# Designing a minibinder against a peptidyl-prolyl isomerase

The target is a peptidyl-prolyl cis-trans isomerase from Gammaproteobacteria.

Target sequence: MSIVVGPGCRIRLRFRLELTHGELVDETPNEGATFLYGDGNLPEAFERRLFGMAVNEHQCFDVPSEEAFGPRREENIQRIDRGRFSADIGLESGLVVSFADAQDAELPGVVIDLDAETATVDFNHPLAGKDLRFDVTILAVERVSNEIARSR

Starting binder sequence: MSLRERLRAFLLRAFASEDRPVVRRENPPRPTFRDSGDLRFFFEWHFRRVVRQVDFSEEEREELRAGFQRLFRRRARRLGLNPDISFSFRDYR

This is the structural model for those sequences.
């Protein structure tokens, strides 16, 4: 009986995450990445797809946007007066900028458009609205004690 | 100082420095994050974009990584998510 992915396991895996038409979003190194099941390193929607997989198993999952990173929202695309930026930085499309909310916690956004008076900044999750392919190979699975899992 | 040098300095101040430029808005952006992994992907994606904007030294990349980790932790705490996940921020591309 082989051990399979699930709660109480340490897992080493290799993955590629792609847009459904093939553009690479993220990947692990060939030797993979190690984590404890349920520790929050992997988004839950992707992690739950691993449940029950065995060592050396390879699966390619389609993850629709509503399960992955959710929809894009218009209120997260904001026009900002260019005067709020330093005049000497040379604003351009693609620039990552940071804004503080009312609590001084900062959130990066990407400049997506410019005119003479405003910069349009997108604060949505970069993967919001995207259907994804999650290509995964399980390299190792081992059961760990509850004390070890809790401490890691 | 060239435009690239100014951009380098701006990005280091914005994301690596404790003394960061802050722009307040009446209606701050409120993207949704379901869990710590979701939030980690958000900050890691932006970190990777930043380190590719201009040439940074290895030390500067490390400062930016630490800065993005601080931003992740502050937001995670605000949202009631786990701020102490073990994946390091990476710049694979």
């Amino acid at each position: 009986m082989s051990i399979v992915v699930g709660p109480g396991c340490r897992i080493r895996l290799r993955f590629r995450l792609e847009l459904t038409h093939g553009e690479l979003v993220d990947e692990t190194p060939n030797e993979g990445a190690t984590f404890l099941y349920g520790d929050g390193n992997l988004p839950e929607a992707f992690e739950r797809r691993l449940f029950g997989m065995a060592v050396n198993e390879h699966q390619c999952f389609d993850v629709p946007s509503e399960e992955a990173f959710g929809p894009r929202r218009e209120e997260n695309i904001q026009r900002i007066d260019r005067g709020r930026f330093s005049a000497d930085i040379g604003l351009e499309s693609g620039l990552v900028v940071s804004f503080a909310d009312a609590q001084d916690a900062e959130l990066p956004g990407v400049v997506i458009d410019l005119d003479a008076e405003t910069a349009t900044v997108d604060f949505n999750h970069p993967l919001a609205g995207k259907d994804l392919r999650f290509d995964v190979t399980i390299l190792a699975v081992e059961r760990v004690s509850n004390e070890i899992a809790r401490s890691r | 100082m060239s435009l690239r040098e100014r951009l380098r300095a701006f990005l280091l101040r914005a994301f690596a420095s404790e003394d960061r430029p802050v722009v307040r808005r009446e209606n701050p952006p409120r993207p949704t994050f379901r869990d710590s992994g979701d939030l980690r992907f958000f900050f890691e994606w932006h970190f990777r974009r930043v380190v590719r904007q201009v040439d940074f030294s290895e030390e500067e990349r490390e400062e930016l990584r630490a800065g993005f980790q601080r931003l992740f932790r502050r937001r995670a705490r605000r949202l009631g998510l786990n701020p102490d996940i073990s994946f390091s921020f990476r710049d694979y591309r």

All structures here are computed models, and all binding outcomes are predictions drawn from them, not measurements.

## Helix 2 and its neighboring loops

Step 1. The G37E and Q53F variant shows much lower predicted binding than the starting design, which remains the current lead. In binder helix 2, Gly37 makes a backbone hydrogen bond with target Gly40, whereas Glu37 only rests against it. Binder Phe53 trades a hydrogen bond to the target's Gly94 backbone for contact with Glu92, Gly94 and Leu95. Binder residues near position 37 also lose contacts, suggesting crowding there.

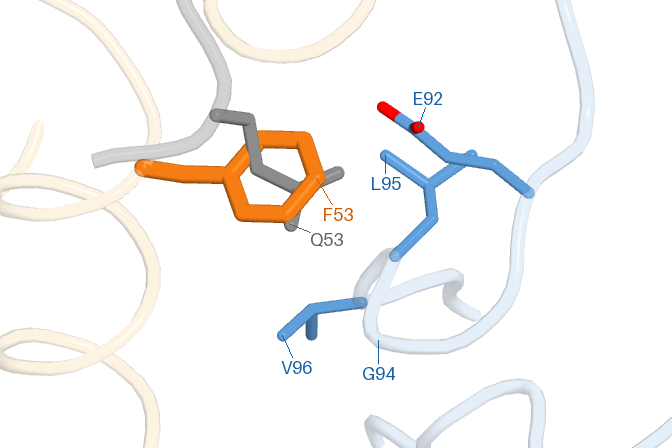
Q53F, with the old side chain in gray, the new one in orange, and target Glu92, Gly94, Leu95 and Val96 in blue. Here and below, any dashes link polar atoms that lie close in one sampled model; the text counts only contacts that most of the models share.

Step 2. When R34F and F42V enter the current lead, predicted binding declines. The binder loop loses Arg34's hydrogen bonds to the target backbone at Glu66 and Glu67. In helix 2, Phe42 covers target Leu107, Pro108, His125 and Pro126, while the smaller valine reaches only His125 and Pro126. Either loss could matter.

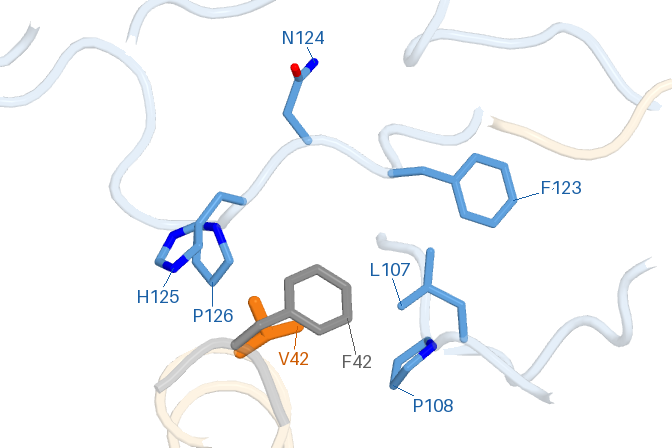
F42V beside target Leu107, Pro108, His125 and Pro126.

Step 3. With F42M and V50M, modeled engagement with the target likely fades. Binder Met50, in helix 2, touches target Val96 as valine does, but binder Met42 loses target Pro108. A flexible chain may fill this site less well than a ring, though the mutations are not tested separately.

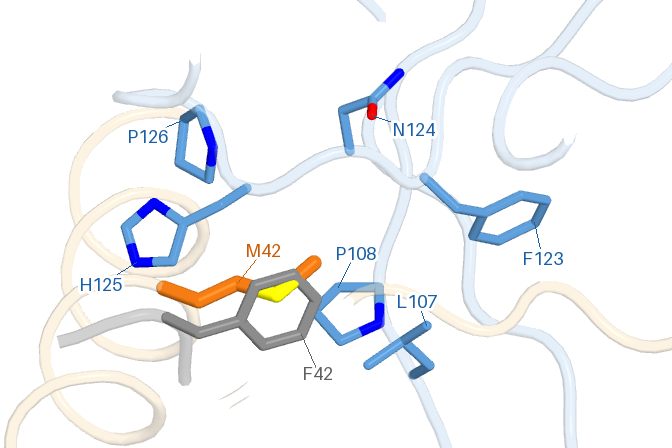
F42M beside target Leu107, Pro108, His125 and Pro126.

Step 4. A note on R6G and I85L: predicted binding stays put. Position 6 in binder helix 1 only grazes the target around Asp88, before and after. Loop residue Leu85, similar in size to isoleucine, still lies against target Gly40 and Asn41. Neither mutation is kept.

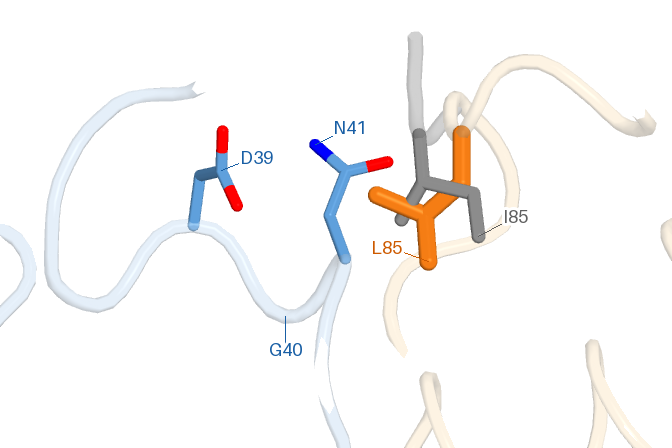
I85L with target Asp39, Gly40 and Asn41.

Step 5. Consider F15Y and F42Y, which together tend to leave predicted binding alone. In binder helix 1, Tyr15 adds hydrogen bonds along target Val96 to Ser98, where phenylalanine only packs. Binder Tyr42 retains the ring's contacts and bonds to the target backbone at Pro108 and Phe123. The cost of taking hydroxyl groups out of water may offset these gains, and the current lead stands.

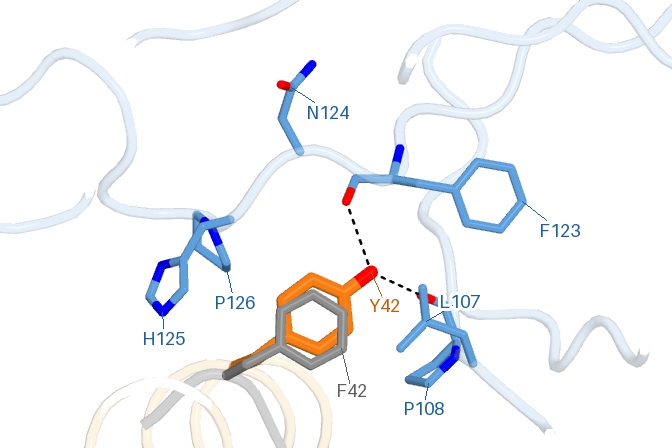
F42Y among target Leu107, Pro108, Phe123, His125 and Pro126.

## Helix 3, the tail and the middle of helix 2

Step 6. Think of F42L with R74K as neutral for predicted binding. Binder Leu42 reaches the same target residues as phenylalanine, including Pro108, so a ring appears dispensable. In binder helix 3, Lys74 preserves arginine's charge and its hydrogen bond to the target's Asp104 backbone, and also meets target Ala105. The pair is not carried forward.

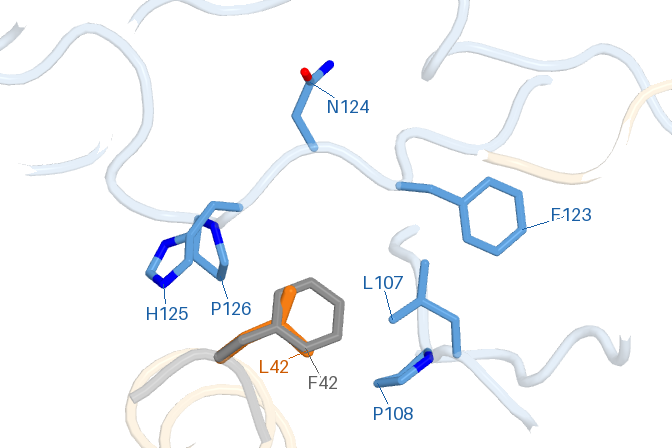
F42L beside target Leu107, Pro108, His125 and Pro126.

Step 7. The F68L and R90Y variant shows reduced binding in the prediction. Position 68 in binder helix 3 has no lasting target contact with either side chain. In the binder's tail, Tyr90 gives up arginine's faint touch on target Pro29, and Ser86 loses a hydrogen bond to target Asn41. These small changes do not clearly explain the decline.

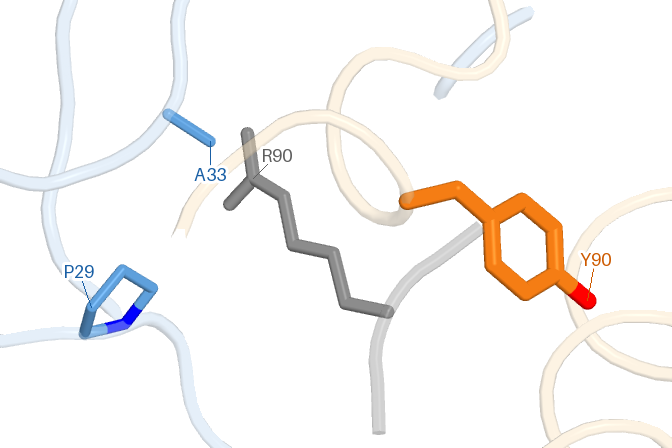
R90Y with target Pro29 and Ala33.

Step 8. When R6L and F41E are introduced, computed binding declines. Binder Leu6 makes fuller contact with target Asp88. In helix 2, Phe41 sits among target Leu17, Asp26, Pro43, Phe69 and Leu127, while Glu41 retains packing only with Phe69 and brings its negative charge near Asp26. An acid probably suits this mostly hydrophobic pocket poorly.

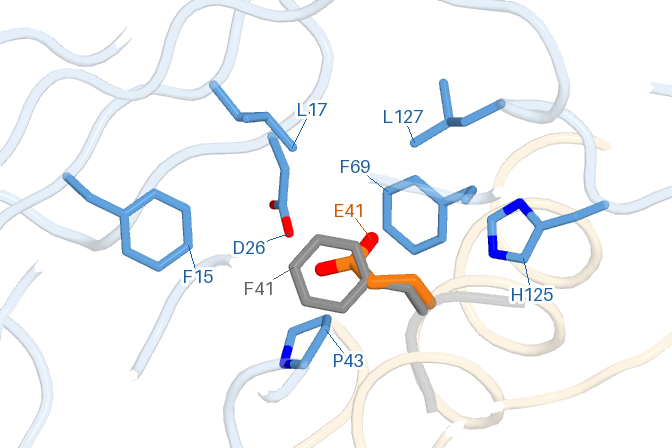
F41E among target Leu17, Asp26, Pro43, Phe69 and Leu127.

Step 9. With R20Q and F41M, predicted engagement likely remains steady. Binder loop residue Gln20 loses arginine's salt bridge to target Glu106, while binder Met41 still contacts target Leu17, Pro43 and Phe69. Compared with glutamate, methionine suggests that hydrophobic character matters more here than aromaticity. The starting design is still the current lead.

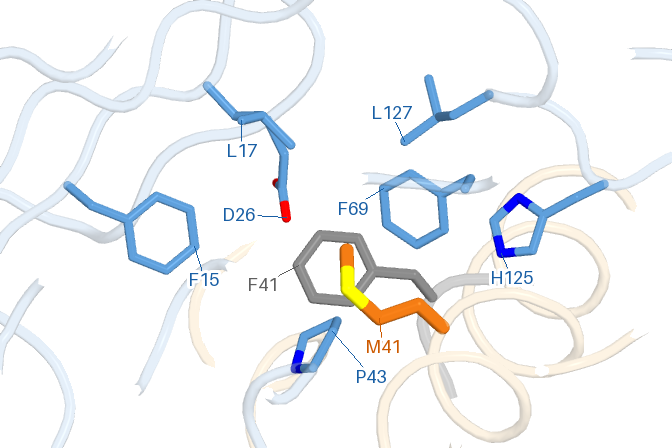
F41M among target Leu17, Asp26, Pro43, Phe69 and Leu127.

## The target surface around Leu107 and Pro126

Step 10. A note on F42Y and R74Q: predicted binding goes up. Binder Tyr42 again adds hydrogen bonds to the backbone of target Pro108 and Phe123, while binder Gln74 drops arginine's bond to target Asp104. Binder Phe10 and Phe43 also gain target Leu95 and Leu107, respectively. The hydroxyl plausibly helps, but F42Y brings no gain alongside F15Y, so it cannot take sole credit. This variant becomes the current lead.

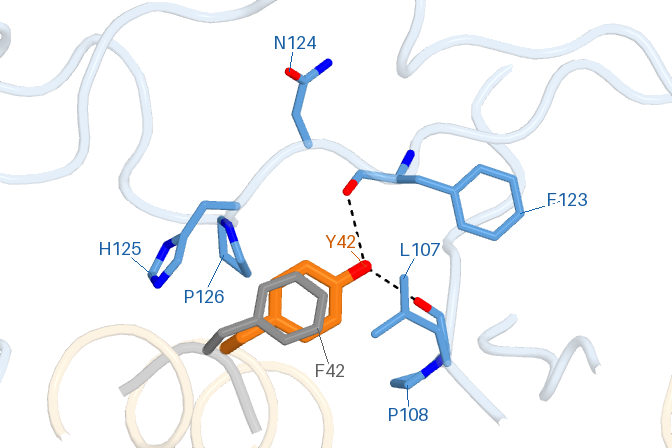
F42Y with target Leu107, Pro108 and Phe123 through Pro126.

Step 11. Consider P28N and R75F, which tend to improve predicted binding further. In binder helix 3, Arg75 only skims target Ala105, Glu106 and Leu107, whereas Phe75 settles against them, probably burying more nonpolar surface. In the binder loop, position 28 shifts from target Asp101 to Gln78, perhaps because removing proline frees the backbone. Either could contribute, and both join the current lead.

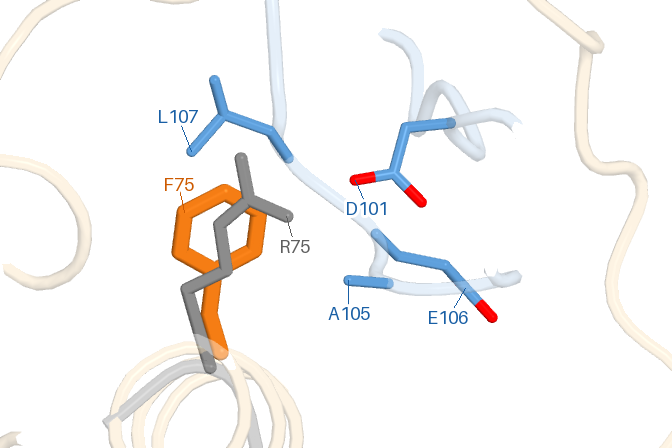
R75F with target Asp101, Ala105, Glu106 and Leu107.

Step 12. Think of W45L with L71I as a neutral change for modeled binding. In binder helix 2, Leu45 loses tryptophan's contact with target Val25 but holds Pro126 and Leu127, so a smaller hydrophobic residue seems sufficient. In helix 3, Ile71 meets target Glu106 just as leucine does. Neither mutation is adopted.

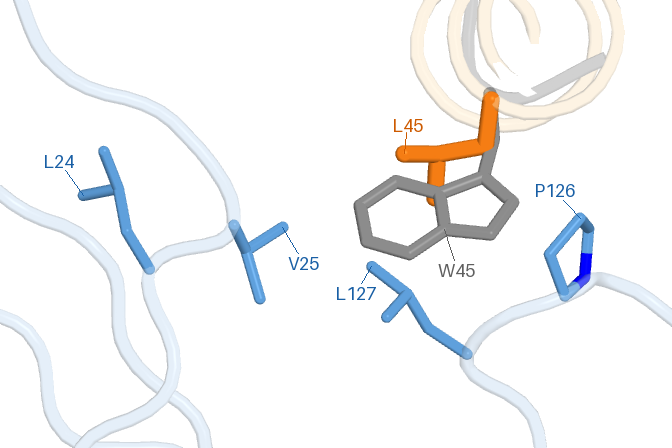
W45L beside target Leu24, Val25, Pro126 and Leu127.

Step 13. The F43L and W45E variant shows weaker predicted binding. In binder helix 2, Leu43 keeps target Pro108 but loses Leu107. Binder Glu45 loses target Val25 and retains Pro126 and Leu127, like the tolerated leucine. The cost may therefore come from placing charge on a nonpolar patch, from shrinking residue 43, or from contacts lost elsewhere by binder Arg34 and Phe89.

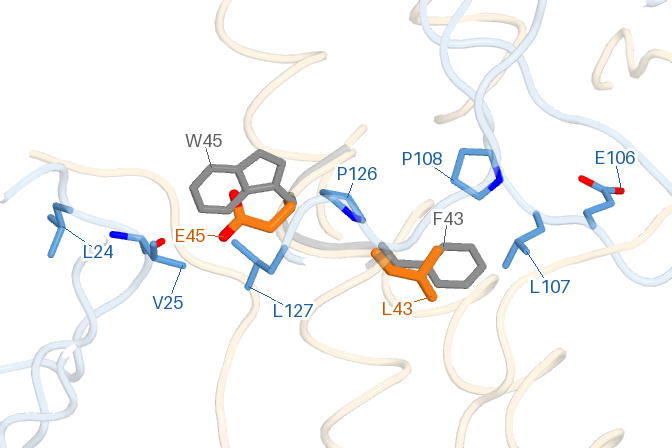
W45E and F43L with target Val25, Leu107, Pro108, Pro126 and Leu127.

## The long loop and the start of helix 2

Step 14. When V23A and R40H enter the current lead, expected binding declines. In the binder loop, the shorter Ala23 keeps target Phe99 and Ala100 but loses Arg84, Phe85 and a backbone hydrogen bond with Ser98. In helix 2, the mostly neutral His40 forfeits arginine's salt bridge to target Asp26. Both losses are plausible causes.

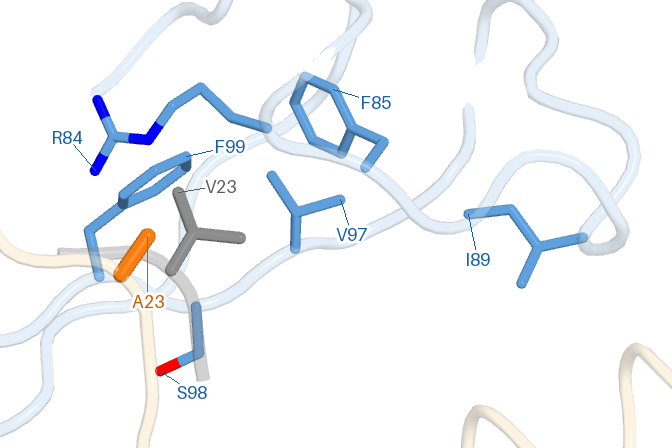
V23A with target Arg84, Phe85, Ser98 and Phe99.

Step 15. With F33L and G37D, predicted engagement likely fades sharply. Binder loop residue Leu33 loses the ring's contacts with target Leu107 and His125. Binder Asp37 merely brushes target Gly40, without glycine's backbone hydrogen bond, and binder Asp35 and Asp38 lose hydrogen bonds too. As in step 1, an acidic side chain at position 37 may unseat this segment, though neither step isolates it.

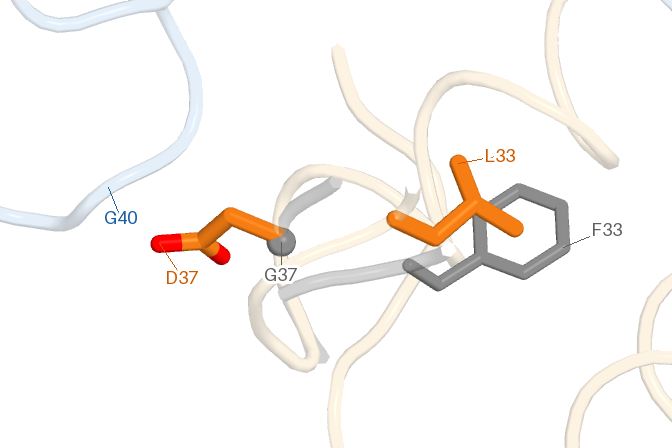
G37D and F33L with target Gly40, the old binder overlaid on the new pose.

## What this target wants from a binder

The best design overall comes from step 11 and carries P28N, F42Y, R74Q and R75F. It is predicted to bind better than the start, with a confidently modeled interface in which binder Gln74 recovers the hydrogen bond to the target's Asp104 backbone.

Final binder sequence: MSLRERLRAFLLRAFASEDRPVVRRENNPRPTFRDSGDLRFYFEWHFRRVVRQVDFSEEEREELRAGFQRLFRQFARRLGLNPDISFSFRDYR

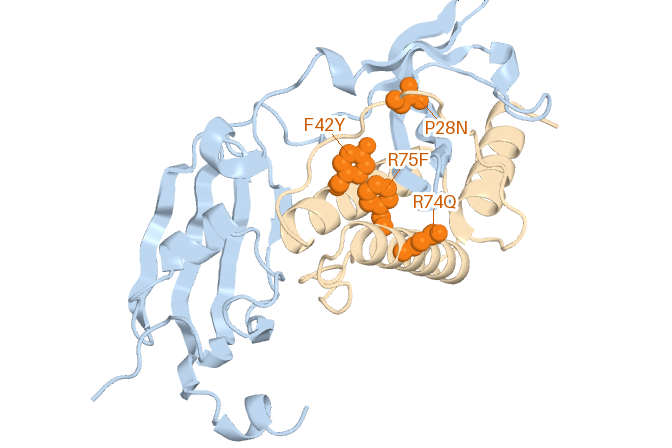
The final complex, with the target in pale blue, the binder in pale orange and the side chains that differ from the start as orange spheres.

Because the mutations come in pairs, preferences at single positions are inferences. The predictions favor a hydrophobic face on binder helix 2: phenylalanine or methionine at 41, tryptophan or leucine at 45, and phenylalanine retained at 43. At 42 they favor a side chain that reaches target Pro108, with tyrosine also bonding to the target backbone.

Around that core, they favor binder Phe75 together with Asn28, and Gln74 together with Tyr42. They also favor keeping binder Val23 and Phe33 for packing, Arg34 and Arg40 for polar contacts, and Gly37 for its close backbone approach to target Gly40.

They disfavor trimming side chains until packing is lost, and placing glutamate at binder positions 41 or 45. The largest predicted losses accompany an acidic residue in place of binder Gly37.